# Designing a minibinder against a Burkholderia ATPase

The target is an ATPase from Burkholderia; the sequence used may be a single domain of it.

Target sequence: MTDRSRNRNALYESTASLSFILYKGGTLHRVFDRIPHPRLAGHLVTERIEGFAPSSIMPRSNNALIPTMDSTTQSGDTDLRDEYAALRERAVMLEEQVPPLLQRISDVLPRISGESELADEHRERLVGARNAAMVSIENYQQAIPFLQTADSIIEQLDKTPERDEDIEWRESLLQRLDELIDVAVVMIDDAQGYFEQAAACDLSSVPKSILED

Starting minibinder sequence: MRRKHREEFRSFKDYFKEKFREKSGDDDAEEKFRKFWKKAADLAQKAINKSPFPFSFSAFFAEMEPLFDLVLKNV

Co-folded model of the target and the binder:
């Protein structure tokens, strides 16, 4: 699983800093404390973010977040972790599969030659497949910030002992994890659908009579 | 069940995708929707991670109407 680990790390690194920076309001408590007016917050927050998110994020207002009885089915820590792990694996598999498919379509499409009705039909089909692959990539990339935030929450859960004094804080983290997963699933499901649409394009069905070498 | 949020988010995405199709021309509708959705997704992630209150998809979606209008006019 070396490729999966490498893809996970690359995915994590390339978007972790960007997501955290775009969450510049993310050191929101710092931004609120230092920049009371929104017109300055974007630049200063981006410059001040250092990656100490857990200690920066634990303000005193955290206990009001958890209506622990909101769920009709109470999910345990293990269930959410399993859902996240499965979702992350789906995202990694899409990152491994969609770009090569896009490349294969992009390699064949310019080789379709001529102005015949047959050539036009195959060009239109491959353009559609290329567009679907591109939209698939856009969708799973939208999920990356959600997955990276979920990673941070899981890390915080691992650092927070299961003690009575931490119950409300842990439930707040689980609530946020659940919400992040629910949104990211929609994006990954859409990315999967577009991938399947692009993959349905049979590149080998393009007649040799209209293909340039 | 927590999957209620997934259904709400799916419905929200489909609803605005169709609104752009109704209000915009052919090719522009897809581009405008993708621009809108990228901004909406960013705001949702921020709201979930930073809000002291449990995330309300219905309240969030109600506030997206002005963003829809802005993207529709400024593309």
């Amino acid at each position: 699983m070396t490729d999966r680990s490498r893809n996970r790390n690359a995915l994590y690194e390339s978007t972790a800093s960007l997501s955290f920076i775009l969450y510049k309001g993310g050191t929101l408590h710092r931004v609120f404390d230092r920049i009371p007016h929104p017109r300055l917050a974007g630049h200063l927050v981006t410059e001040r973010i250092e990656g100490f998110a857990p200690s920066s994020i634990m303000p005193r207002s955290n206990n009001a977040l958890i209506p622990t009885m909101d769920s009709t089915t109470q999910s345990g820590d293990t269930d959410l972790r399993d859902e996240y792990a499965a979702l992350r694996e789906r995202a990694v598999m899409l990152e491994e599969q969609v770009p090569p498919l896009l490349q294969r379509i992009s390699d064949v499409l310019p080789r379709i030659s001529g102005e015949s009705e047959l050539a036009d039909e195959h060009r239109e089909r491959l353009v559609g497949a290329r567009n679907a692959a591109m939209v698939s990539i856009e969708n799973y990339q939208q999920a990356i910030p959600f997955l990276q935030t979920a990673d941070s929450i899981i890390e915080q859960l691992d650092k927070t002992p299961e003690r009575d004094e931490d119950i409300e804080w842990r439930e707040s983290l689980l609530q946020r994890l659940d919400e992040l997963i629910d949104v990211a699933v929609v994006m990954i499901d859409d990315a999967q659908g577009y991938f399947e649409q692009a993959a349905a394009c049979d590149l080998s069905s393009v007649p040799k009579s209209i293909l340039e070498d | 069940m927590r999957r209620k949020h997934r259904e709400e988010f799916r419905s929200f995405k489909d609803y605005f995708k169709e609104k752009f199709r109704e209000k915009s021309g052919d090719d522009d509708a897809e581009e405008k929707f993708r621009k809108f959705w990228k901004k909406a997704a960013d705001l949702a992630q921020k709201a979930i991670n930073k809000s002291p209150f449990p995330f309300s998809f219905s309240a969030f979606f109600a506030e997206m109407e002005p963003l829809f209008d802005l993207v529709l006019k400024n593309v």

All structures and binding changes below are computed by a model that scores predicted interfaces; none is measured.

## Helix 2

Should Trp37→His/Lys46→Met be adopted, the target will, by prediction, be held far more weakly. The working design stays as it is. Both residues sit in the binder's helix 2. Trp37 only grazes the target's Gln142, and Lys46 has no lasting contact with the target. With His37 and Met46, the model no longer settles on a reliable placement, so there are no new contacts to read. The old ones are too slight to explain so large a drop, and the two edits cannot be separated.

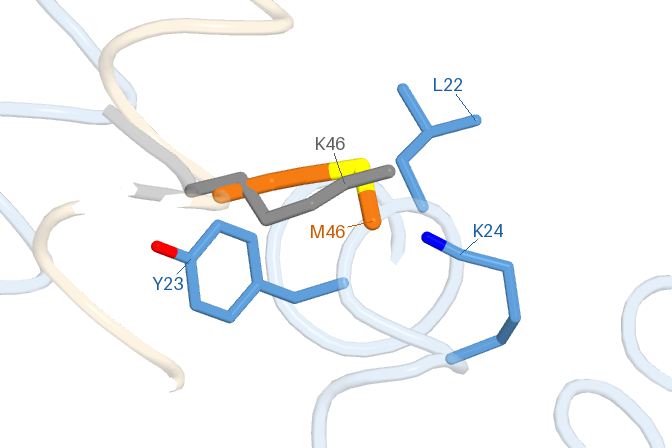
Close-up of Lys46→Met, with the variant laid onto the earlier design's pose: old side chain gray, new one orange, and the target's Leu22, Tyr23 and Lys24 blue. Throughout, dashed lines are the polar contacts of just the one model drawn; the discussion ignores those that don't recur across predictions.

## The N-terminal loop and helix 1

Predicted affinity annotation (His5→Asp): decline from the working design, which is kept. His5 lies near the start of the binder's helix 1, where it rests against the target's Asp182. Asp5 leaves the model without a dependable pose. A likely reason is charge: the edit sets a second acid beside the target's acid, and like charges repel.

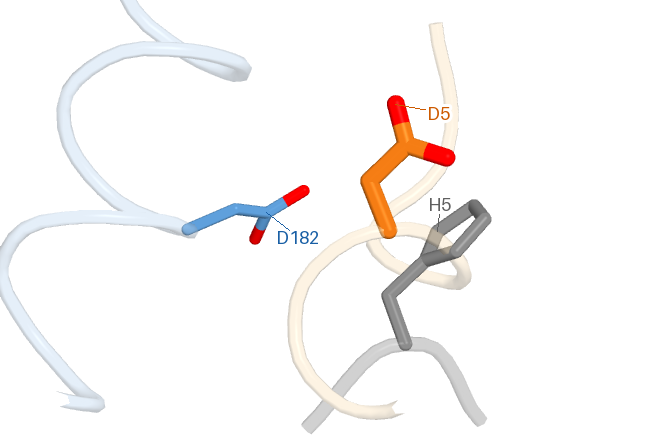
Close-up of His5→Asp, with the target's Asp182.

For the Arg2→Asp variant, we'd expect binding to be weaker than the working design's, so Arg2 stays. This residue is in the loop before helix 1. It lies against the target's Ser75 and Leu80 and forms salt bridges, pairings of opposite charges, with the target's Glu83 and Asp178. Asp2 keeps no lasting contact. The binder shifts, and new contacts appear elsewhere: Arg34 meets the target's Val135, Leu43 meets its Leu18, and the backbone of Ser51 hydrogen-bonds to its Arg176. These do not make up for the loss in the prediction, probably because a negative side chain cannot pair with acids.

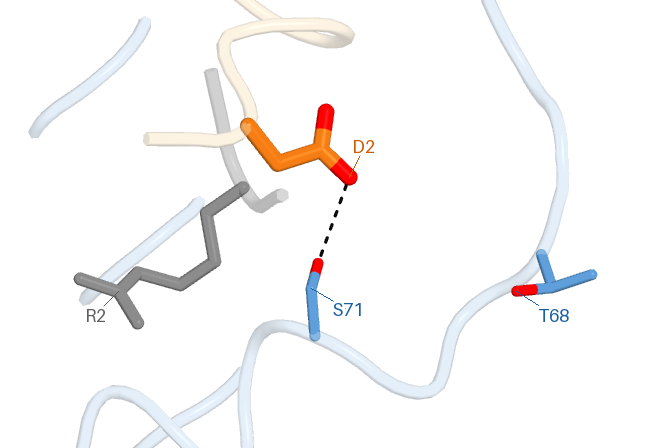
Close-up of Arg2→Asp, with the old binder laid onto the new pose and the target's Thr68 and Ser71 drawn.

Variant Arg10→Lys/Lys17→Glu/Pro52→Leu: predicted affinity loss, and a large one. None of the three is carried forward. Arg10, in helix 1, forms a salt bridge with the target's Asp190. Lys17, further along that helix, brushes the target's Tyr194, while Pro52, in the loop after helix 2, has no steady contact. The variant yields no trustworthy pose. Lys10 keeps the positive charge and Glu17 reverses one, but the edits arrive together, so the drop cannot be assigned to any of them.

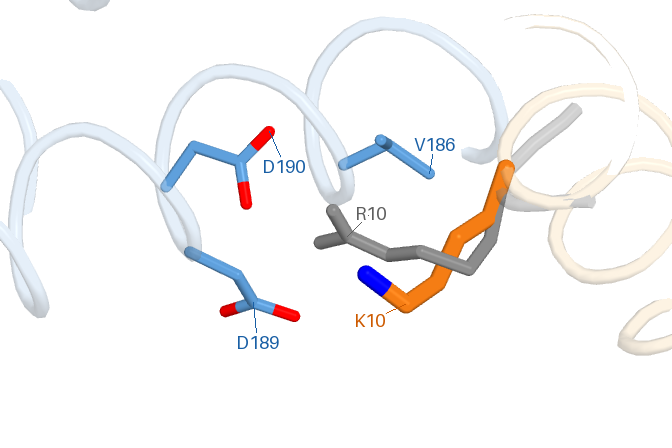
Close-up of Arg10→Lys, with the variant laid onto the earlier design's pose and the target's Val186, Asp189 and Asp190 drawn.

## The middle of helix 2

Honestly, the Ala41→Glu mutant looks like a large step backward in the predictions, and Ala41 is retained. This small residue sits midway along helix 2, lightly touching the target's Phe146 and Met187. With Glu41 the model finds no convincing placement. The plausible cause is that a longer, charged side chain suits neither the limited space nor the two nonpolar neighbors.

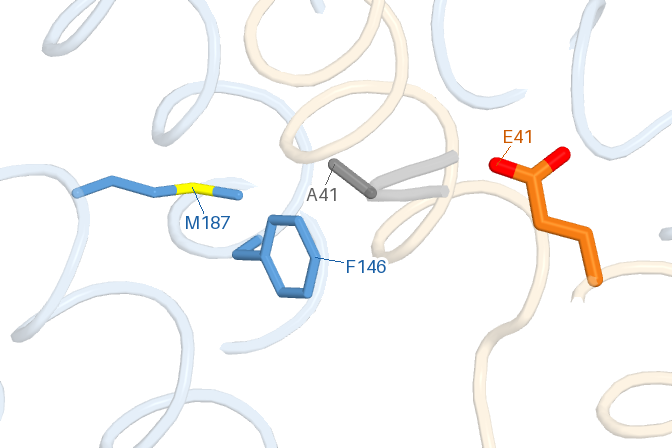
Close-up of Ala41→Glu, with the variant laid onto the earlier design's pose and the target's Phe146 and Met187 drawn.

Should Gln45→His be adopted, the target will, by prediction, be held far more tightly. The edit enters the working design. Gln45, one turn along from Ala41, lies against the target's Phe146 and hydrogen-bonds to its Thr149. His45 keeps both contacts, rests on Pro145 as well, and adds a side-chain hydrogen bond to the backbone of Pro145.

The binder also shifts. Arg10 now hydrogen-bonds to the backbone of the target's Val186, and Trp37 reaches its Gln142 and Met187. In exchange, Phe9 leaves the target's Val186 and Phe57 leaves its Val183. The likely advantage of His is that its flat aromatic ring can lie against nonpolar residues while still hydrogen-bonding.

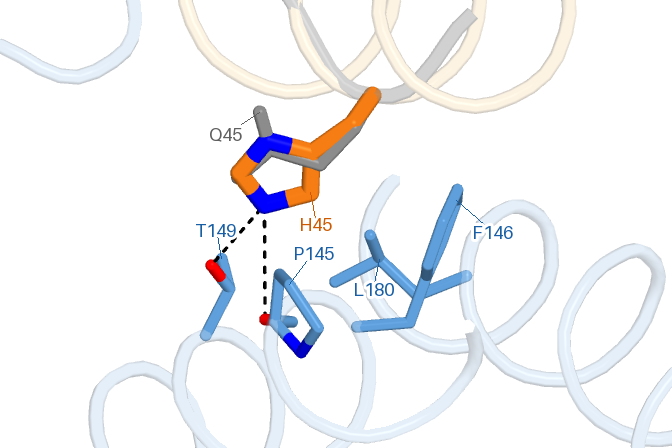
Close-up of Gln45→His, with the old binder laid onto the new pose and the target's Pro145, Phe146, Thr149 and Leu180 drawn.

## The inner face of helix 1

Predicted affinity annotation (Phe9→Tyr): decline from the working design, so Phe9 stays. Phe9, in helix 1, sits against the target's Val183. Tyr9 touches both Val183 and Val186, though in a different overall pose. The contacts alone therefore do not explain the result. One possibility is that Tyr's added hydroxyl, a polar group, is poorly suited to a spot lined with valines.

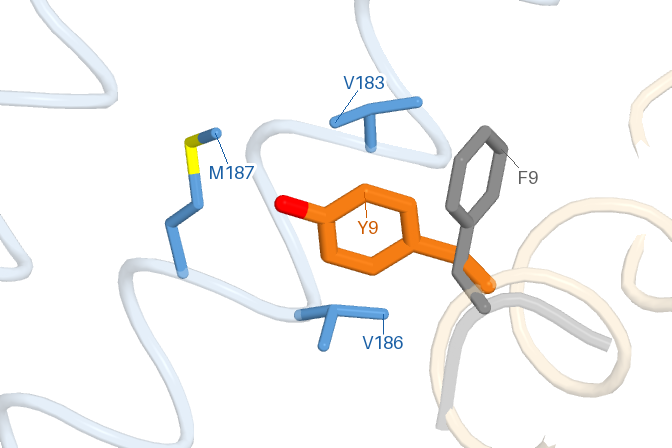
Close-up of Phe9→Tyr, with the old binder laid onto the new pose and the target's Val183, Val186 and Met187 drawn.

For the Arg6→Gln variant, we'd expect binding to be weaker than the working design's, and the edit is dropped. Arg6, also in helix 1, forms salt bridges with the target's Glu83 and Asp182 and lies along its Asp182 and Val185. Gln6 still lies along those last two, in a changed pose, but both salt bridges are gone. The simplest inference is that Gln, being neutral, fills some of the same space without answering the acids' charge.

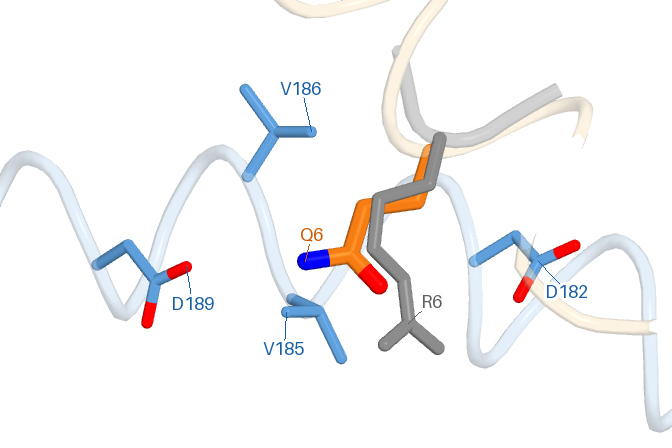
Close-up of Arg6→Gln, with the old binder laid onto the new pose and the target's Asp182, Val185, Val186 and Asp189 drawn.

## The end of helix 2 and the loop beyond

Variant Ile48→Met/Phe53→Gly/Glu63→Lys: predicted affinity gain. All three edits join the working design. Ile48, near the end of helix 2, lies against the target's Arg176, Glu179 and Leu180, and its backbone hydrogen-bonds to Arg176. Met48 keeps that bond, stays on Glu179 and Leu180, and also meets the target's Phe146 and Val183. Met's long, flexible side chain may help it reach them.

In the following loop, Phe53 rests on the target's Arg39, whereas Gly53 makes a backbone hydrogen bond to Arg176. Residue 63, in helix 3, has no steady contact before or after. The pose shifts too: His5 gains the target's Glu179, and Phe9 gains its Val186 and Met187, while Lys17 loses Tyr194 and Trp37 loses Gln142 and Met187. The gain belongs to the set, not to any one edit.

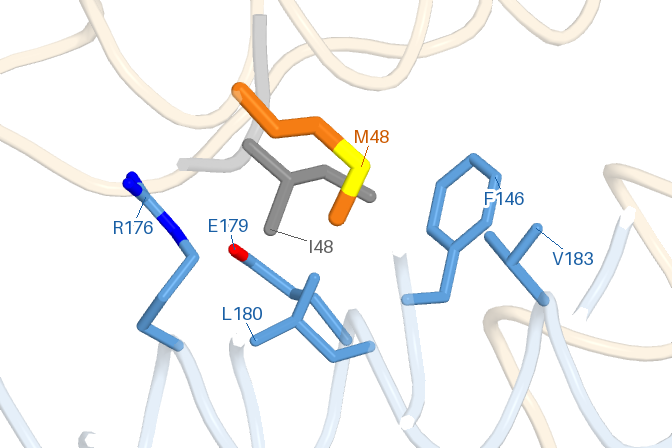
Close-up of Ile48→Met, with the old binder laid onto the new pose and the target's Phe146, Arg176, Glu179, Leu180 and Val183 drawn.

## The charged face of helix 1

Honestly, the Lys4→Arg/Arg10→Glu/Gly53→Met mutant looks like a large step backward in the predictions. The working design is unchanged. Residue 4, early in helix 1, has no lasting contact either way, and residue 53 keeps its backbone hydrogen bond to the target's Arg176. Arg10 touches the target's Val186 and forms a salt bridge with its Asp190; Glu10 keeps only the first.

Elsewhere, Arg6 exchanges a salt bridge with the target's Asp182 for one with Asp189, and Lys13 loses its hydrogen bond to Asn139. Placing Glu near Asp190 probably causes repulsion, but no variant isolates that edit from the other two.

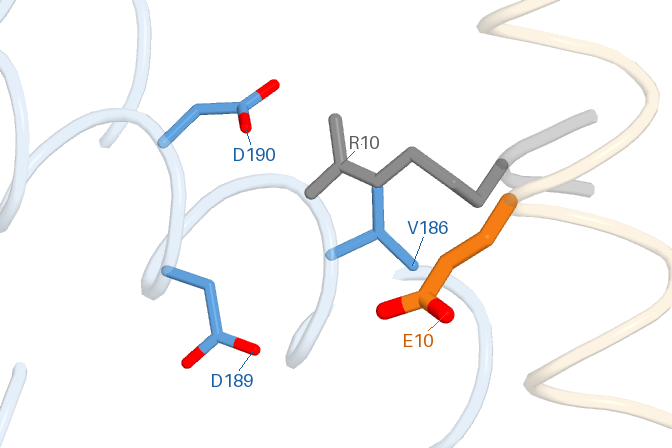
Close-up of Arg10→Glu, with the target's Val186, Asp189 and Asp190.

Should Lys13→Leu be adopted, the target will, by prediction, be held more weakly. Lys13 therefore remains. One turn of helix 1 beyond Phe9, it hydrogen-bonds to the target's Asn139 and forms a salt bridge with its Asp190. Leu13 merely skims Val186 and Asp190. The inference is direct: a nonpolar side chain can replace neither polar contact.

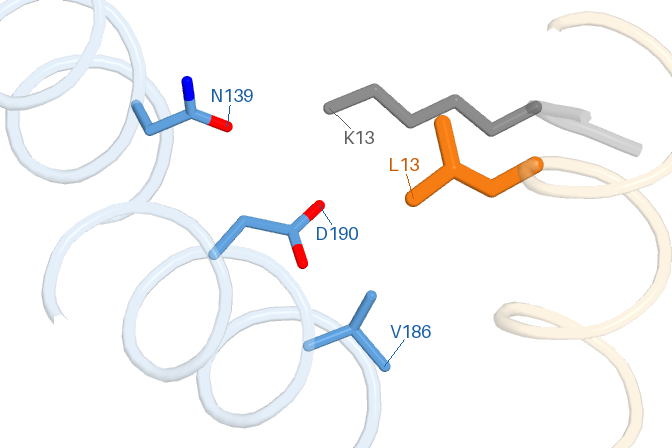
Close-up of Lys13→Leu, with the target's Asn139, Val186 and Asp190.

## Helix 3 and the flanking loops

Predicted affinity annotation (Phe57→Asp): large decline from the working design, which keeps Phe57. This residue, in helix 3, lies against the target's Val183. Asp57 has no steady contact, the pose shifts, and Met48 loses its backbone hydrogen bond to the target's Arg176. Exchanging a large aromatic ring for a small charged group probably removes nonpolar contact that Asp cannot restore.

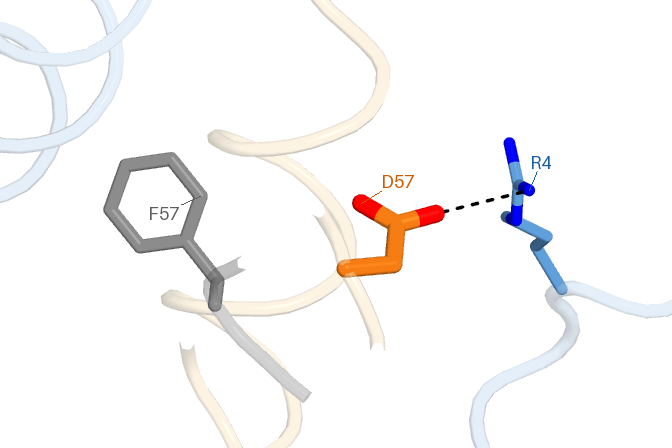
Close-up of Phe57→Asp, with the old binder laid onto the new pose and the target's Arg4 drawn.

For the Arg3→Gly/Ser51→Ala variant, we'd expect binding to be stronger than the working design's, and both edits are adopted. Residue 3, in the N-terminal loop, only brushes the target's Asp182 before and after. Residue 51, in the loop after helix 2, goes from a backbone hydrogen bond with the target's Arg176 to a light touch. Arg2 newly rests on the target's Leu80. With one bond lost and one modest contact gained, the interface does not clearly explain the improvement, nor does it show which edit matters.

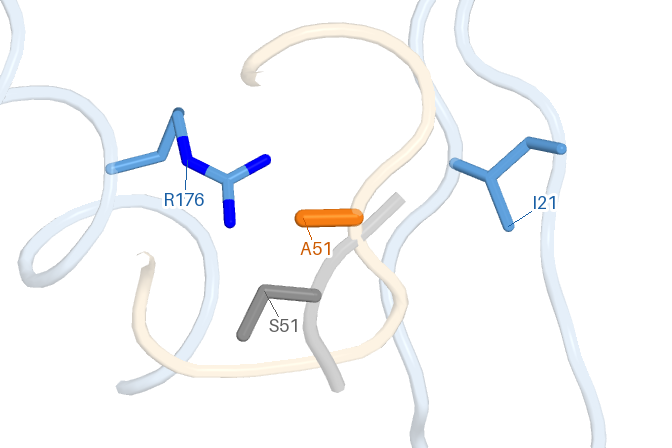
Close-up of Ser51→Ala, with the target's Ile21 and Arg176.

## The helix 2 surface and the N-terminal loop

Variant Lys50→Met: predicted affinity parity. The working design keeps Lys50. At the end of helix 2, neither Lys50 nor Met50 has a lasting contact with the target, which fits the absence of any clear change.

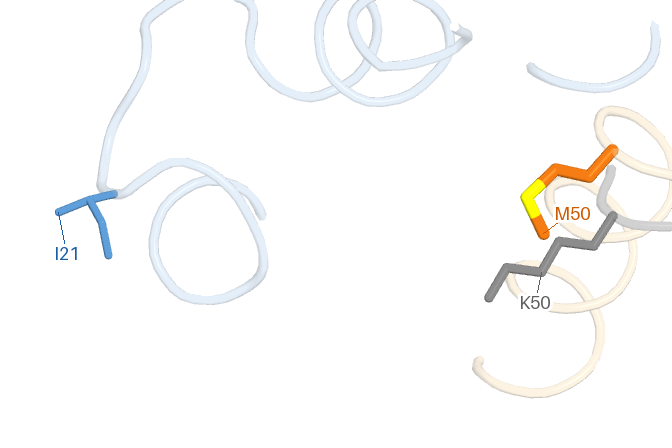
Close-up of Lys50→Met, with the target's Ile21.

Honestly, the Arg2→His/Asn49→Glu mutant looks like a step backward in the predictions, and neither edit is kept. Arg2 now lies on the target's Leu80 and forms salt bridges with its Glu83, Asp178 and Asp182. His2 keeps Leu80 and contacts Glu83, including a hydrogen bond, but loses the salt bridges. Residue 49, in helix 2, stays marginal, lightly touching the target's Thr149 and, as Glu, its Arg176 too.

Trp37 regains a hydrogen bond to the target's Gln142 and Ala51 a backbone one to its Arg176, while Arg6 loses a backbone bond to its Asp182. His is shorter than Arg and less reliably charged, which may weaken its hold on several acids, though the paired edit leaves some doubt.

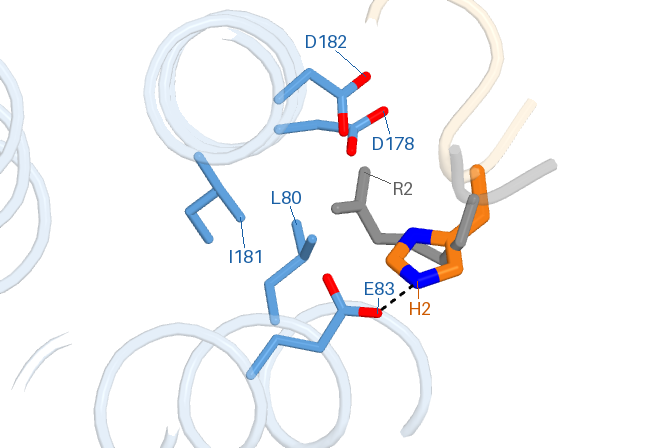
Close-up of Arg2→His, with the target's Leu80, Glu83, Asp178, Ile181 and Asp182.

## The resulting design

The best design overall is the one carrying Arg3→Gly/Gln45→His/Ile48→Met/Ser51→Ala/Phe53→Gly/Glu63→Lys. Its predicted binding is far stronger than the starting design's, and the model is confident of its interface.

Final minibinder sequence: MRGKHREEFRSFKDYFKEKFREKSGDDDAEEKFRKFWKKAADLAHKAMNKAPGPFSFSAFFAKMEPLFDLVLKNV

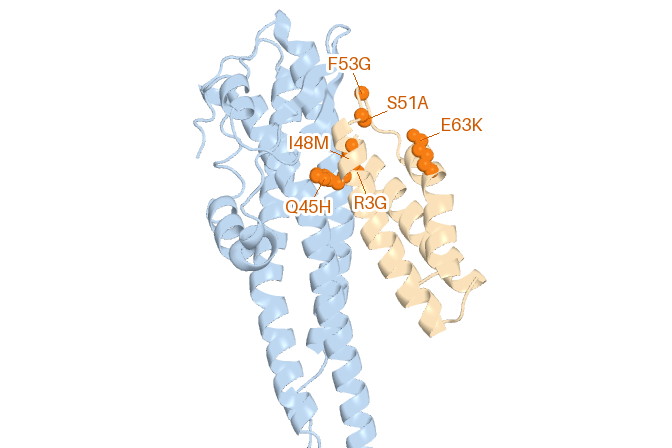
The whole final complex, with the target pale blue, the binder pale orange, and the side chains that differ from the start shown as orange spheres.

## What this target wants from a binder

The predictions favor positive charge facing the target's acids. Arg2 and Arg6 answer Glu83 and Asp182, with Arg2 also reaching Asp178, while Arg10 and Lys13 answer Asp190. Neutral replacements at 6 and 13 cost predicted affinity, as does Asp at 2. The case for Arg over His at 2, or for Arg at 10, is less certain, because those edits came with others. An acid at 5, beside Asp182, is also disfavored.

Between the charges, the predictions favor nonpolar side chains: Phe at 9 rather than Tyr, and Phe rather than Asp at 57, both near the target's Val183. Position 41 favors small Ala over Glu. Position 45 wants an aromatic ring that can also hydrogen-bond, and His serves well beside Pro145, Phe146 and Thr149.

Met48 and Gly53 fit the best design, but their separate contributions are unknown, as are those of Gly3 and Ala51. Position 50 seems tolerant of change. Above all, avoid placing negative charge against the target's acids or its nonpolar patch.